The target is a lecithin retinol acyltransferase family protein from Aeromonas.

Target sequence: MPLLQPGDHLVSPRTGYQHHGLYLGDHQVIHYQGFSAGELSGQITITSLAEFCQEHDYHIQHHETRAYNREDSMDRAYSRLGETHYSTLFNNCEHFVLWCIVSPPM

Starting antibody Fv, numbered sequentially along each chain: VH: EVQLVQSGAEVKKPGESLKISCKGSGYNFTRGYIGWVRQMPGKGLEWMGDIIPANGRTTYSEKFKVQVTISADKSISTAYLQWSSLKASDTAMYYCARMPSYYDPSLKSEDNYWGQGTLVTVSS VL: DIVMTQTPLSLSVTPGQPASISCRSSQSLLNSYGNNMLHWYLQKPGQSPQLLIYKASNRASGVPDRFSGSGSGTDFTLKISRVEAEDVGVYYCSQSVQNPQTFGQGTKVEIK

Modelled complex:
Amino acid sequence: MPLLQPGDHLVSPRTGYQHHGLYLGDHQVIHYQGFSAGELSGQITITSLAEFCQEHDYHIQHHETRAYNREDSMDRAYSRLGETHYSTLFNNCEHFVLWCIVSPPM
Amino acid sequence: EVQLVQSGAEVKKPGESLKISCKGSGYNFTRGYIGWVRQMPGKGLEWMGDIIPANGRTTYSEKFKVQVTISADKSISTAYLQWSSLKASDTAMYYCARMPSYYDPSLKSEDNYWGQGTLVTVSS
Amino acid sequence: DIVMTQTPLSLSVTPGQPASISCRSSQSLLNSYGNNMLHWYLQKPGQSPQLLIYKASNRASGVPDRFSGSGSGTDFTLKISRVEAEDVGVYYCSQSVQNPQTFGQGTKVEIK
């Protein structure tokens, strides 16, 4: 049973892709939720861990190096909460989480 | 202790401007959102809109969209509700709150907090 | 906008007796995750609203087990198994499945 910590990078399998999220603690995950919610465009939203997993497993993707520590990664995620614009290559769920954790400093 | 503390009661005349405040403490103000709720005297609750302090994104009920401005200053953990020109019909109790929202369907009771309310009275 | 309709608008209850409040929505309150985004609040006299029940049936922290919520989709019920004096106030249902959030009209509960 993995020990979850706030700021963990979570990955949950789907058919044909993997879904990515950032764990916020208290069984909450912030992630880019798009087509599985029946929308044509994505939205950054907070759901329960169960809702993130949708009855699939999950694992923690470890980062040996972080540009942003766990607290800063979560603050970065919240700075984009509610974002709905779908116009670039960077709108997928993995890119969002990586932006929170390892995007270039500054 | 998580708290939302609102500014004090206001007595105003029609046509005057007003900005009331809601200060959050005991949690990271940039992690969440603040909603505003109106309660006219003897009436029920009406959701006016909300703001995400981390990025300033606002959503308004159409009824209030032209009537008020919602803003936040995250450097002082404070959200605001503002009128440019008050009307007598704006007389009401105004609450700020962290409450279940479209942006955070996972919100639990532990995250639900209401300010004490600000009574605004507009009369000539 | 989703219209929330509460019935009754007023209840007068003998202490120790049950009470039941209905809330109907003009549209389904189920979200894409299968949760009913329907919440119940109590506003006691002179106080701010307080959350009682969230997501139709989950009691908020500190809420006595005499309060229960049920229902799905468009029809929801709040029950108080035995009304006590401290339960006096106005009960509101609300939805957060879509913006704008909306409230029912409120149900005033009094002790007779």

All structures and outcomes described here are computational predictions, and none has been tested experimentally.

## Step 1: heavy-chain N28A

N28A removes the amide of heavy-chain Asn28, a CDR-H1 residue that hydrogen-bonds to target Asp75. The variant underperforms the starting design in silico and is set aside. Alanine cannot form that side-chain bond, which may contribute, but the modelled complex is too uncertain for its contacts to be interpreted.

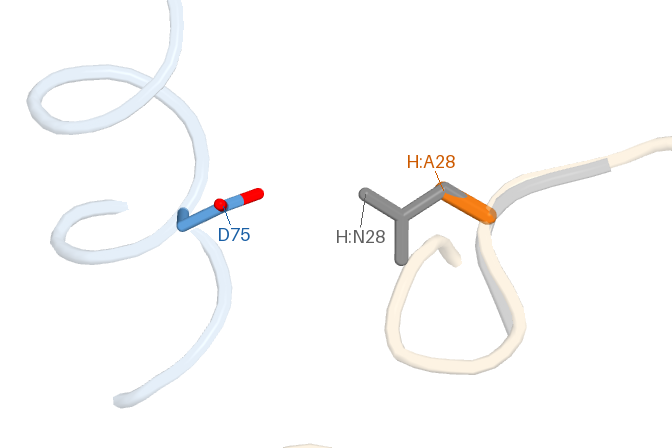
Heavy-chain N28A overlaid on the earlier design's pose near target Asp75, with the old side chain in gray, the new one in orange and the target in blue. The close-ups each come from a single predicted structure, whose polar contacts are dashed; the description keeps to bonds found in a majority of the models.

## Step 2: heavy-chain D111S

In CDR-H3, heavy-chain Asp111 only grazes target Gln28, and D111S removes its negative charge. The computed result is on a par with the starting design, which is retained. Ser111 makes no lasting contact with the target, suggesting that this position is too peripheral for its charge to matter much.

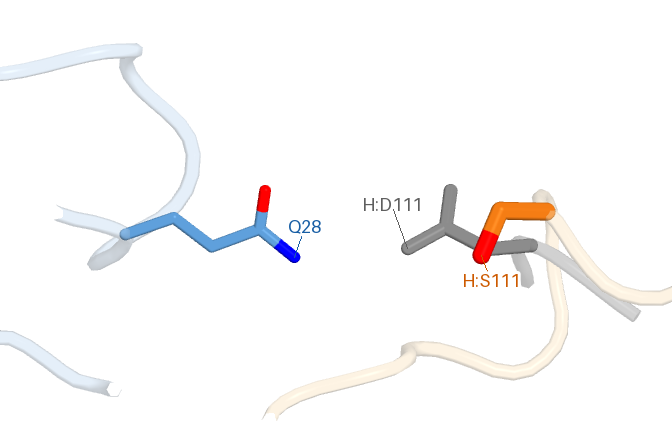
Heavy-chain D111S beside target Gln28.

## Step 3: heavy-chain S106L

Heavy-chain Ser106 in CDR-H3 hydrogen-bonds to target Gln28 and lies against Ile46 and Thr47. With the larger, nonpolar side chain of S106L, the design performs about as well in silico, and the mutation is not kept. Leu106 has no stable target partner, and the backbone hydrogen bond from heavy-chain Tyr103 to target Thr45 disappears, while light-chain Tyr33 reaches target Gln54. The lost contacts appear to be either dispensable or compensated.

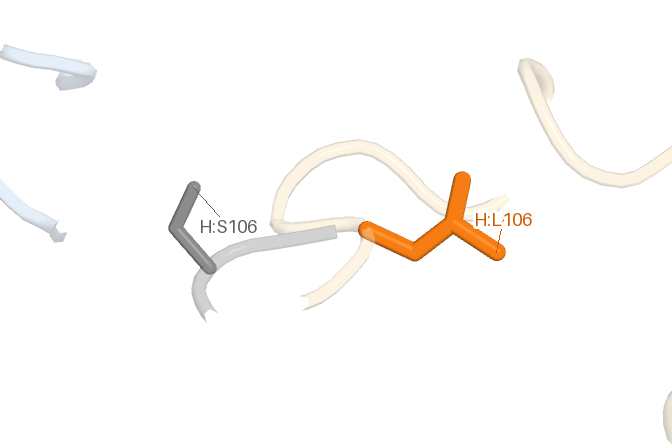
Heavy-chain S106L, with the earlier binder overlaid on the new pose and no target residue near enough to show.

## Step 4: heavy-chain D104V

D104V replaces heavy-chain Asp104, a charged CDR-H3 residue resting against target Ile46, with a branched hydrophobic one. This variant outperforms the starting design in silico and becomes the best design so far. Val104 still contacts target Ile46 and probably suits it better, since a carboxylate is costly to strip of water beside a hydrocarbon side chain. The gain comes despite the loss of hydrogen bonds from heavy-chain Asn28 to target Asp75 and from the heavy-chain Tyr103 backbone to target Thr45, so neither seems essential.

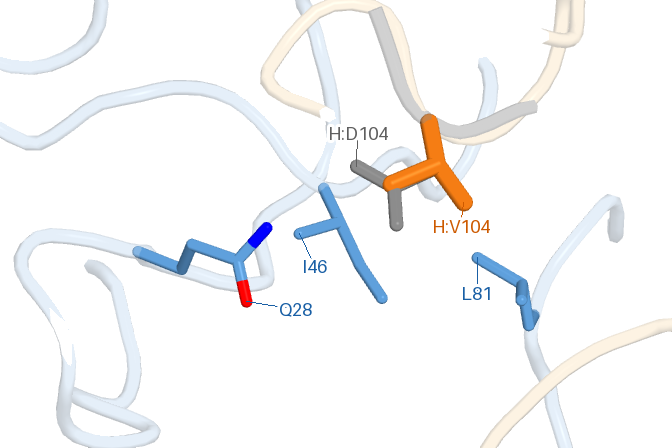
Heavy-chain D104V among target Gln28, Ile46 and Leu81.

## Step 5: heavy-chain P105L

The neighbouring heavy-chain Pro105 makes only glancing contact with target Ile46 and Thr47. Adding P105L gives a design that outperforms the best so far in silico, and it is carried forward. Leu105 sits against target Thr47 and forms a backbone-to-backbone hydrogen bond with Ile46. Proline lacks an amide hydrogen, so replacing it plausibly lets the loop pair more fully with this target strand. Nearby, heavy-chain Tyr103 gains contact with target Leu81, and heavy-chain Ser106 now bonds to target Gln28 through its backbone instead of its side chain.

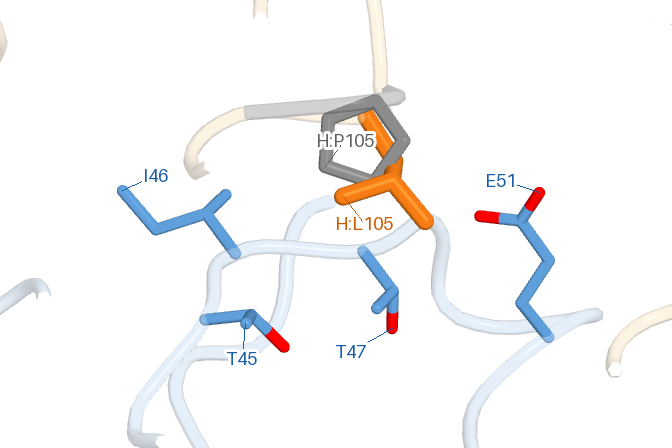
Heavy-chain P105L with target Thr45, Ile46, Thr47 and Glu51.

## Step 6: heavy-chain E110D

E110D shortens heavy-chain Glu110, a CDR-H3 residue with no persistent target contact. Performance in silico is essentially unchanged, and glutamate stays. Asp110 does not engage the target either, which probably explains why this conservative exchange has so little effect.

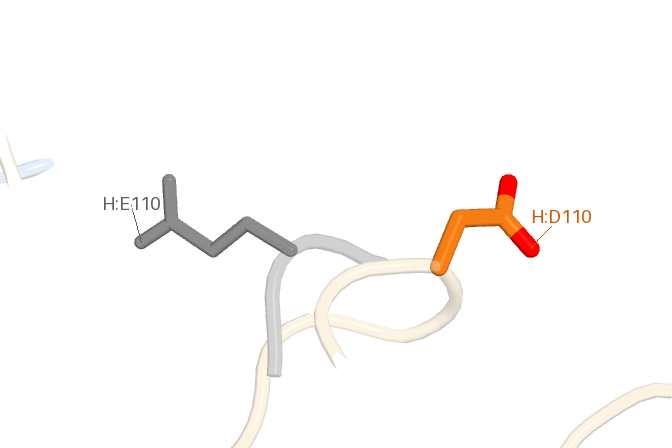
Heavy-chain E110D, with the earlier binder superposed on the new pose and no target residue within drawing range.

## Step 7: heavy-chain S106K

Heavy-chain Ser106 now touches target Thr47 and Ser48 while its backbone bonds to Gln28, and S106K gives it a long, positive side chain. The variant roughly matches the best design so far in silico and is not adopted. Lys106 preserves the backbone bond and lies against target Gln28 and Ser48. Together with the leucine result, this suggests that side-chain identity matters little here.

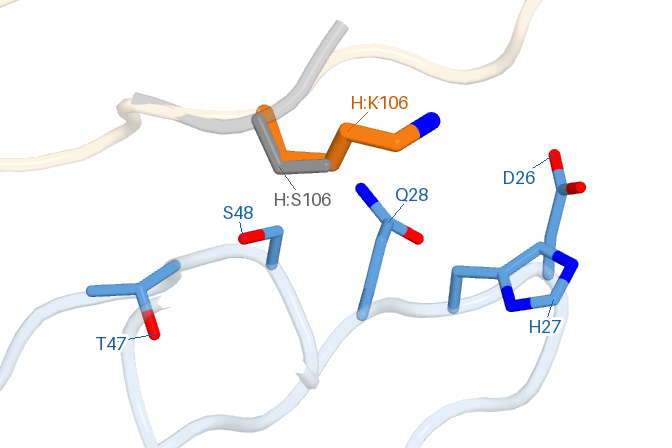
Heavy-chain S106K near target Asp26, His27, Gln28, Thr47 and Ser48.

## Step 8: heavy-chain Y102N

Y102N exchanges heavy-chain Tyr102 in CDR-H3, which leans on target Gln43, for a small amide. The two designs come out about level in silico, so tyrosine remains. Asn102 merely brushes target Gln43 and Thr45. In the heavy chain, Leu105 gains contact with target Thr45, Ala54 shifts from target Tyr78 to Ser79, and Asn55 loses its bond to the target Leu81 backbone. The aromatic ring thus seems to offer little net advantage.

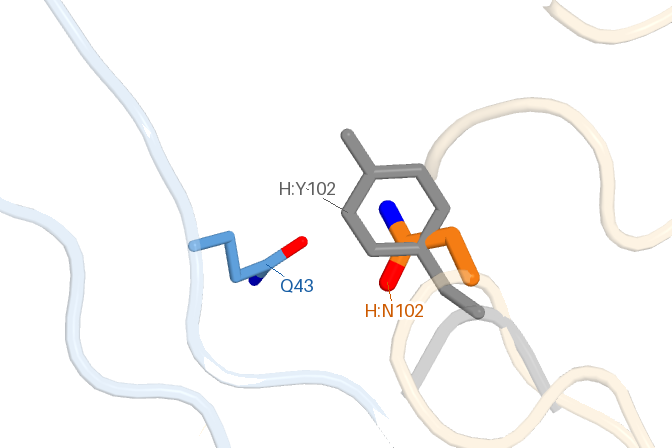
Heavy-chain Y102N next to target Gln43.

## Step 9: light-chain N35S

Light-chain Asn35 in CDR-L1 hydrogen-bonds to Glu51 on a target helix, and N35S substitutes a shorter polar side chain. In silico, the variant outperforms the best design so far and takes its place. Ser35 keeps the bond to target Glu51, light-chain Ser32 gains one to target Gln33, and light-chain Tyr33 adds contact with target His31. The smaller donor may let the loop settle more closely against the target strand while still satisfying the carboxylate.

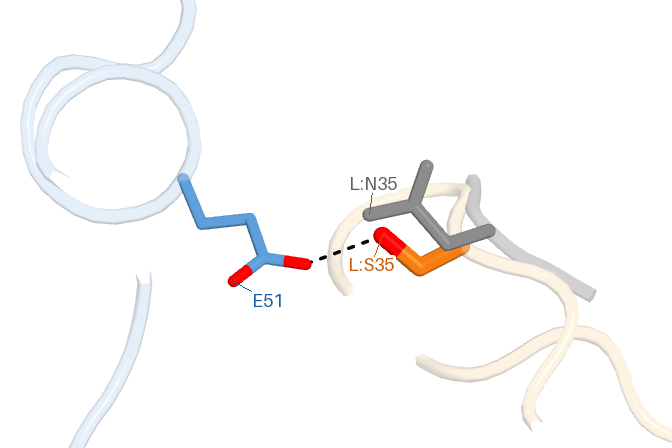
Heavy- and light-chain context aside, the view shows light-chain N35S with target Glu51.

## Step 10: light-chain S35R

S35R replaces light-chain Ser35, the hydrogen-bond partner of target Glu51, with a large cation. The result underperforms in silico, and serine is retained. Arg35 lies against target Glu51 and forms a salt bridge with it, but light-chain Tyr33 loses contact with target His31. Across asparagine, serine and arginine, compactness appears to count for more than charge complementarity.

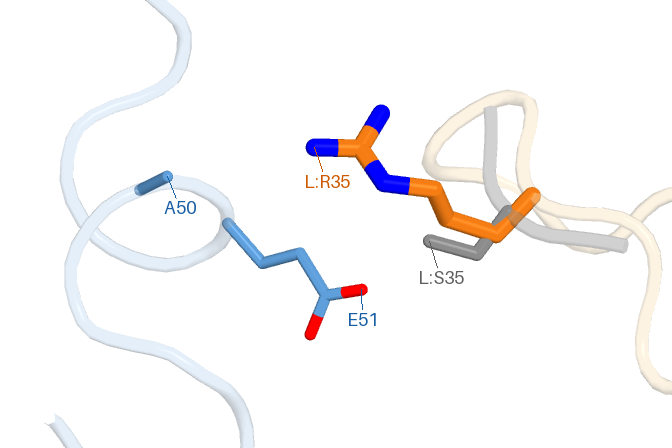
Light-chain S35R beside target Ala50 and Glu51.

## Step 11: heavy-chain A54I

In CDR-H2, heavy-chain Ala54 touches target Tyr78, and A54I enlarges its methyl group to a branched chain. This design underperforms the best so far in silico and is dropped. Ile54 spreads across Asp75, Tyr78 and Ser79 of the target helix. However, hydrogen bonds are lost from heavy-chain Asn55 to the target Leu81 backbone and from light-chain Ser32 to target Gln33, and heavy-chain Tyr103 leaves target Gln43. The added bulk probably displaces the antibody enough to outweigh the wider local contact.

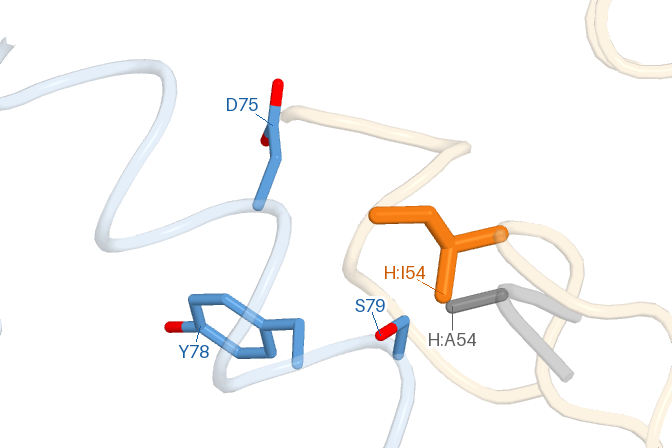
Heavy-chain A54I with target Asp75, Tyr78 and Ser79.

## Step 12: heavy-chain L107K

L107K places a positive charge at heavy-chain Leu107, a CDR-H3 residue in marginal contact with target Gln28. The mutant underperforms in silico, so leucine stays. Lys107 finds no steady partner on the target, and the backbone bond from heavy-chain Ser106 to target Gln28 is lost. Leucine may help hold the loop in shape, although the contacts alone do not establish this.

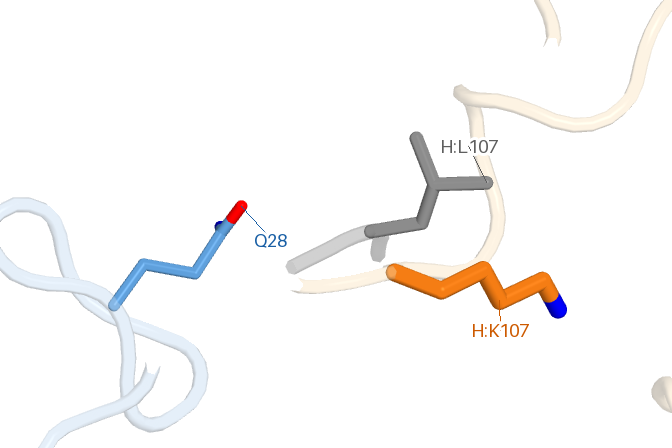
Heavy-chain L107K and target Gln28.

## Step 13: heavy-chain I52T

Heavy-chain Ile52 in CDR-H2 rests on target Leu81, and I52T makes it smaller and more polar while keeping the branched shape. The computed outcome is comparable to the best design so far, and the mutation is not carried forward. Thr52 still meets target Leu81, as heavy-chain Val104 now does. Heavy-chain Ser106 adds a side-chain bond and packing with target Gln28, whereas heavy-chain Ala54 loses target Tyr78. These changes may offset one another.

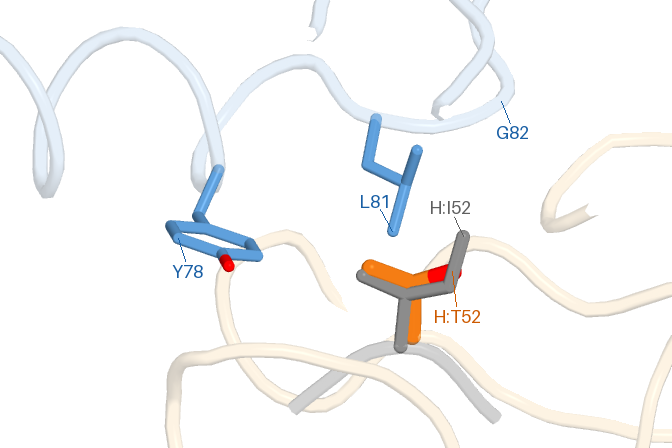
Heavy-chain I52T near target Tyr78, Leu81 and Gly82.

## Step 14: heavy-chain G32W

G32W introduces an indole ring at heavy-chain Gly32 in CDR-H1, which lies just within reach of target Tyr78 and Leu81. The variant underperforms in silico by a wide margin and is discarded. Despite its size, Trp32 makes no sustained target contact. Heavy-chain Ser106 replaces Lys108 in packing against target Gln28, and light-chain Ser32 and Tyr33 lose their respective contacts with target Gln33 and His31. Such distant changes suggest that tryptophan does not fit, or that the loop needs a backbone shape favored by glycine.

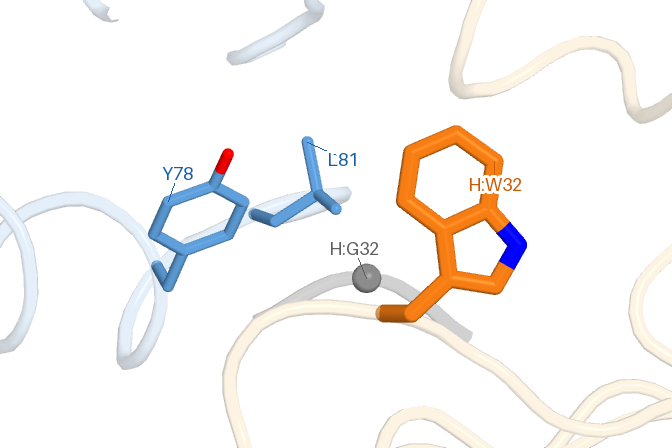
Heavy-chain G32W with target Tyr78 and Leu81.

## Step 15: heavy-chain K108I

Heavy-chain Lys108 in CDR-H3 lies against target Asp26 and Gln28, and K108I makes it nonpolar. No clear difference emerges in silico, and lysine is kept. Ile108 touches the same target residues, implying that lysine's charge adds little even with an aspartate nearby.

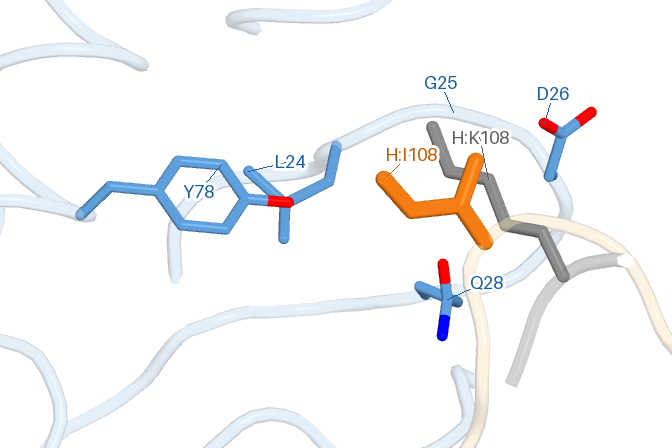
Heavy-chain K108I among target Leu24, Gly25, Asp26, Gln28 and Tyr78.

## Final design and target preferences

The best design overall combines heavy-chain D104V and P105L with light-chain N35S. It far outperforms the starting design in silico, and its interface is predicted with moderate confidence.

Final sequence: VH: EVQLVQSGAEVKKPGESLKISCKGSGYNFTRGYIGWVRQMPGKGLEWMGDIIPANGRTTYSEKFKVQVTISADKSISTAYLQWSSLKASDTAMYYCARMPSYYVLSLKSEDNYWGQGTLVTVSS VL: DIVMTQTPLSLSVTPGQPASISCRSSQSLLNSYGSNMLHWYLQKPGQSPQLLIYKASNRASGVPDRFSGSGSGTDFTLKISRVEAEDVGVYYCSQSVQNPQTFGQGTKVEIK

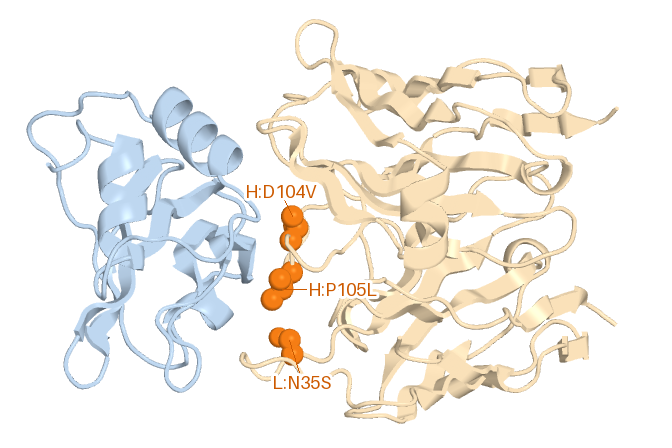
The final complex, with the target in pale blue, the antibody in pale orange and side chains that differ from the start as orange spheres.

The predictions favor a CDR-H3 that pairs with the target strand around Ile46 through the backbones of heavy-chain Tyr103 and Leu105. A nonpolar valine is preferred to aspartate at heavy-chain position 104, and leucine, with its free backbone amide, to proline at 105. At light-chain position 35 they favor a small hydrogen-bond donor for target Glu51, with light-chain Ser32 bonding to target Gln33 and light-chain Tyr33 covering target His31, Gln33, Thr47 and Glu51.

The rest of the modelled interface includes heavy-chain Arg31, which forms salt bridges with target Glu71 and Asp75, and heavy-chain Asn55, which bonds to the backbone of target Ser79 and Leu81. Light-chain Lys55 pairs with target Glu51. These three antibody residues are never mutated, so their roles rest on contacts alone. Heavy-chain positions 52, 102, 106, 108, 110 and 111 tolerate the substitutions tried, without benefit.

The predictions disfavor alanine at heavy-chain position 28 and lysine at 107. They also disfavor bulk where small residues sit, at light-chain position 35, heavy-chain position 54 and especially heavy-chain Gly32.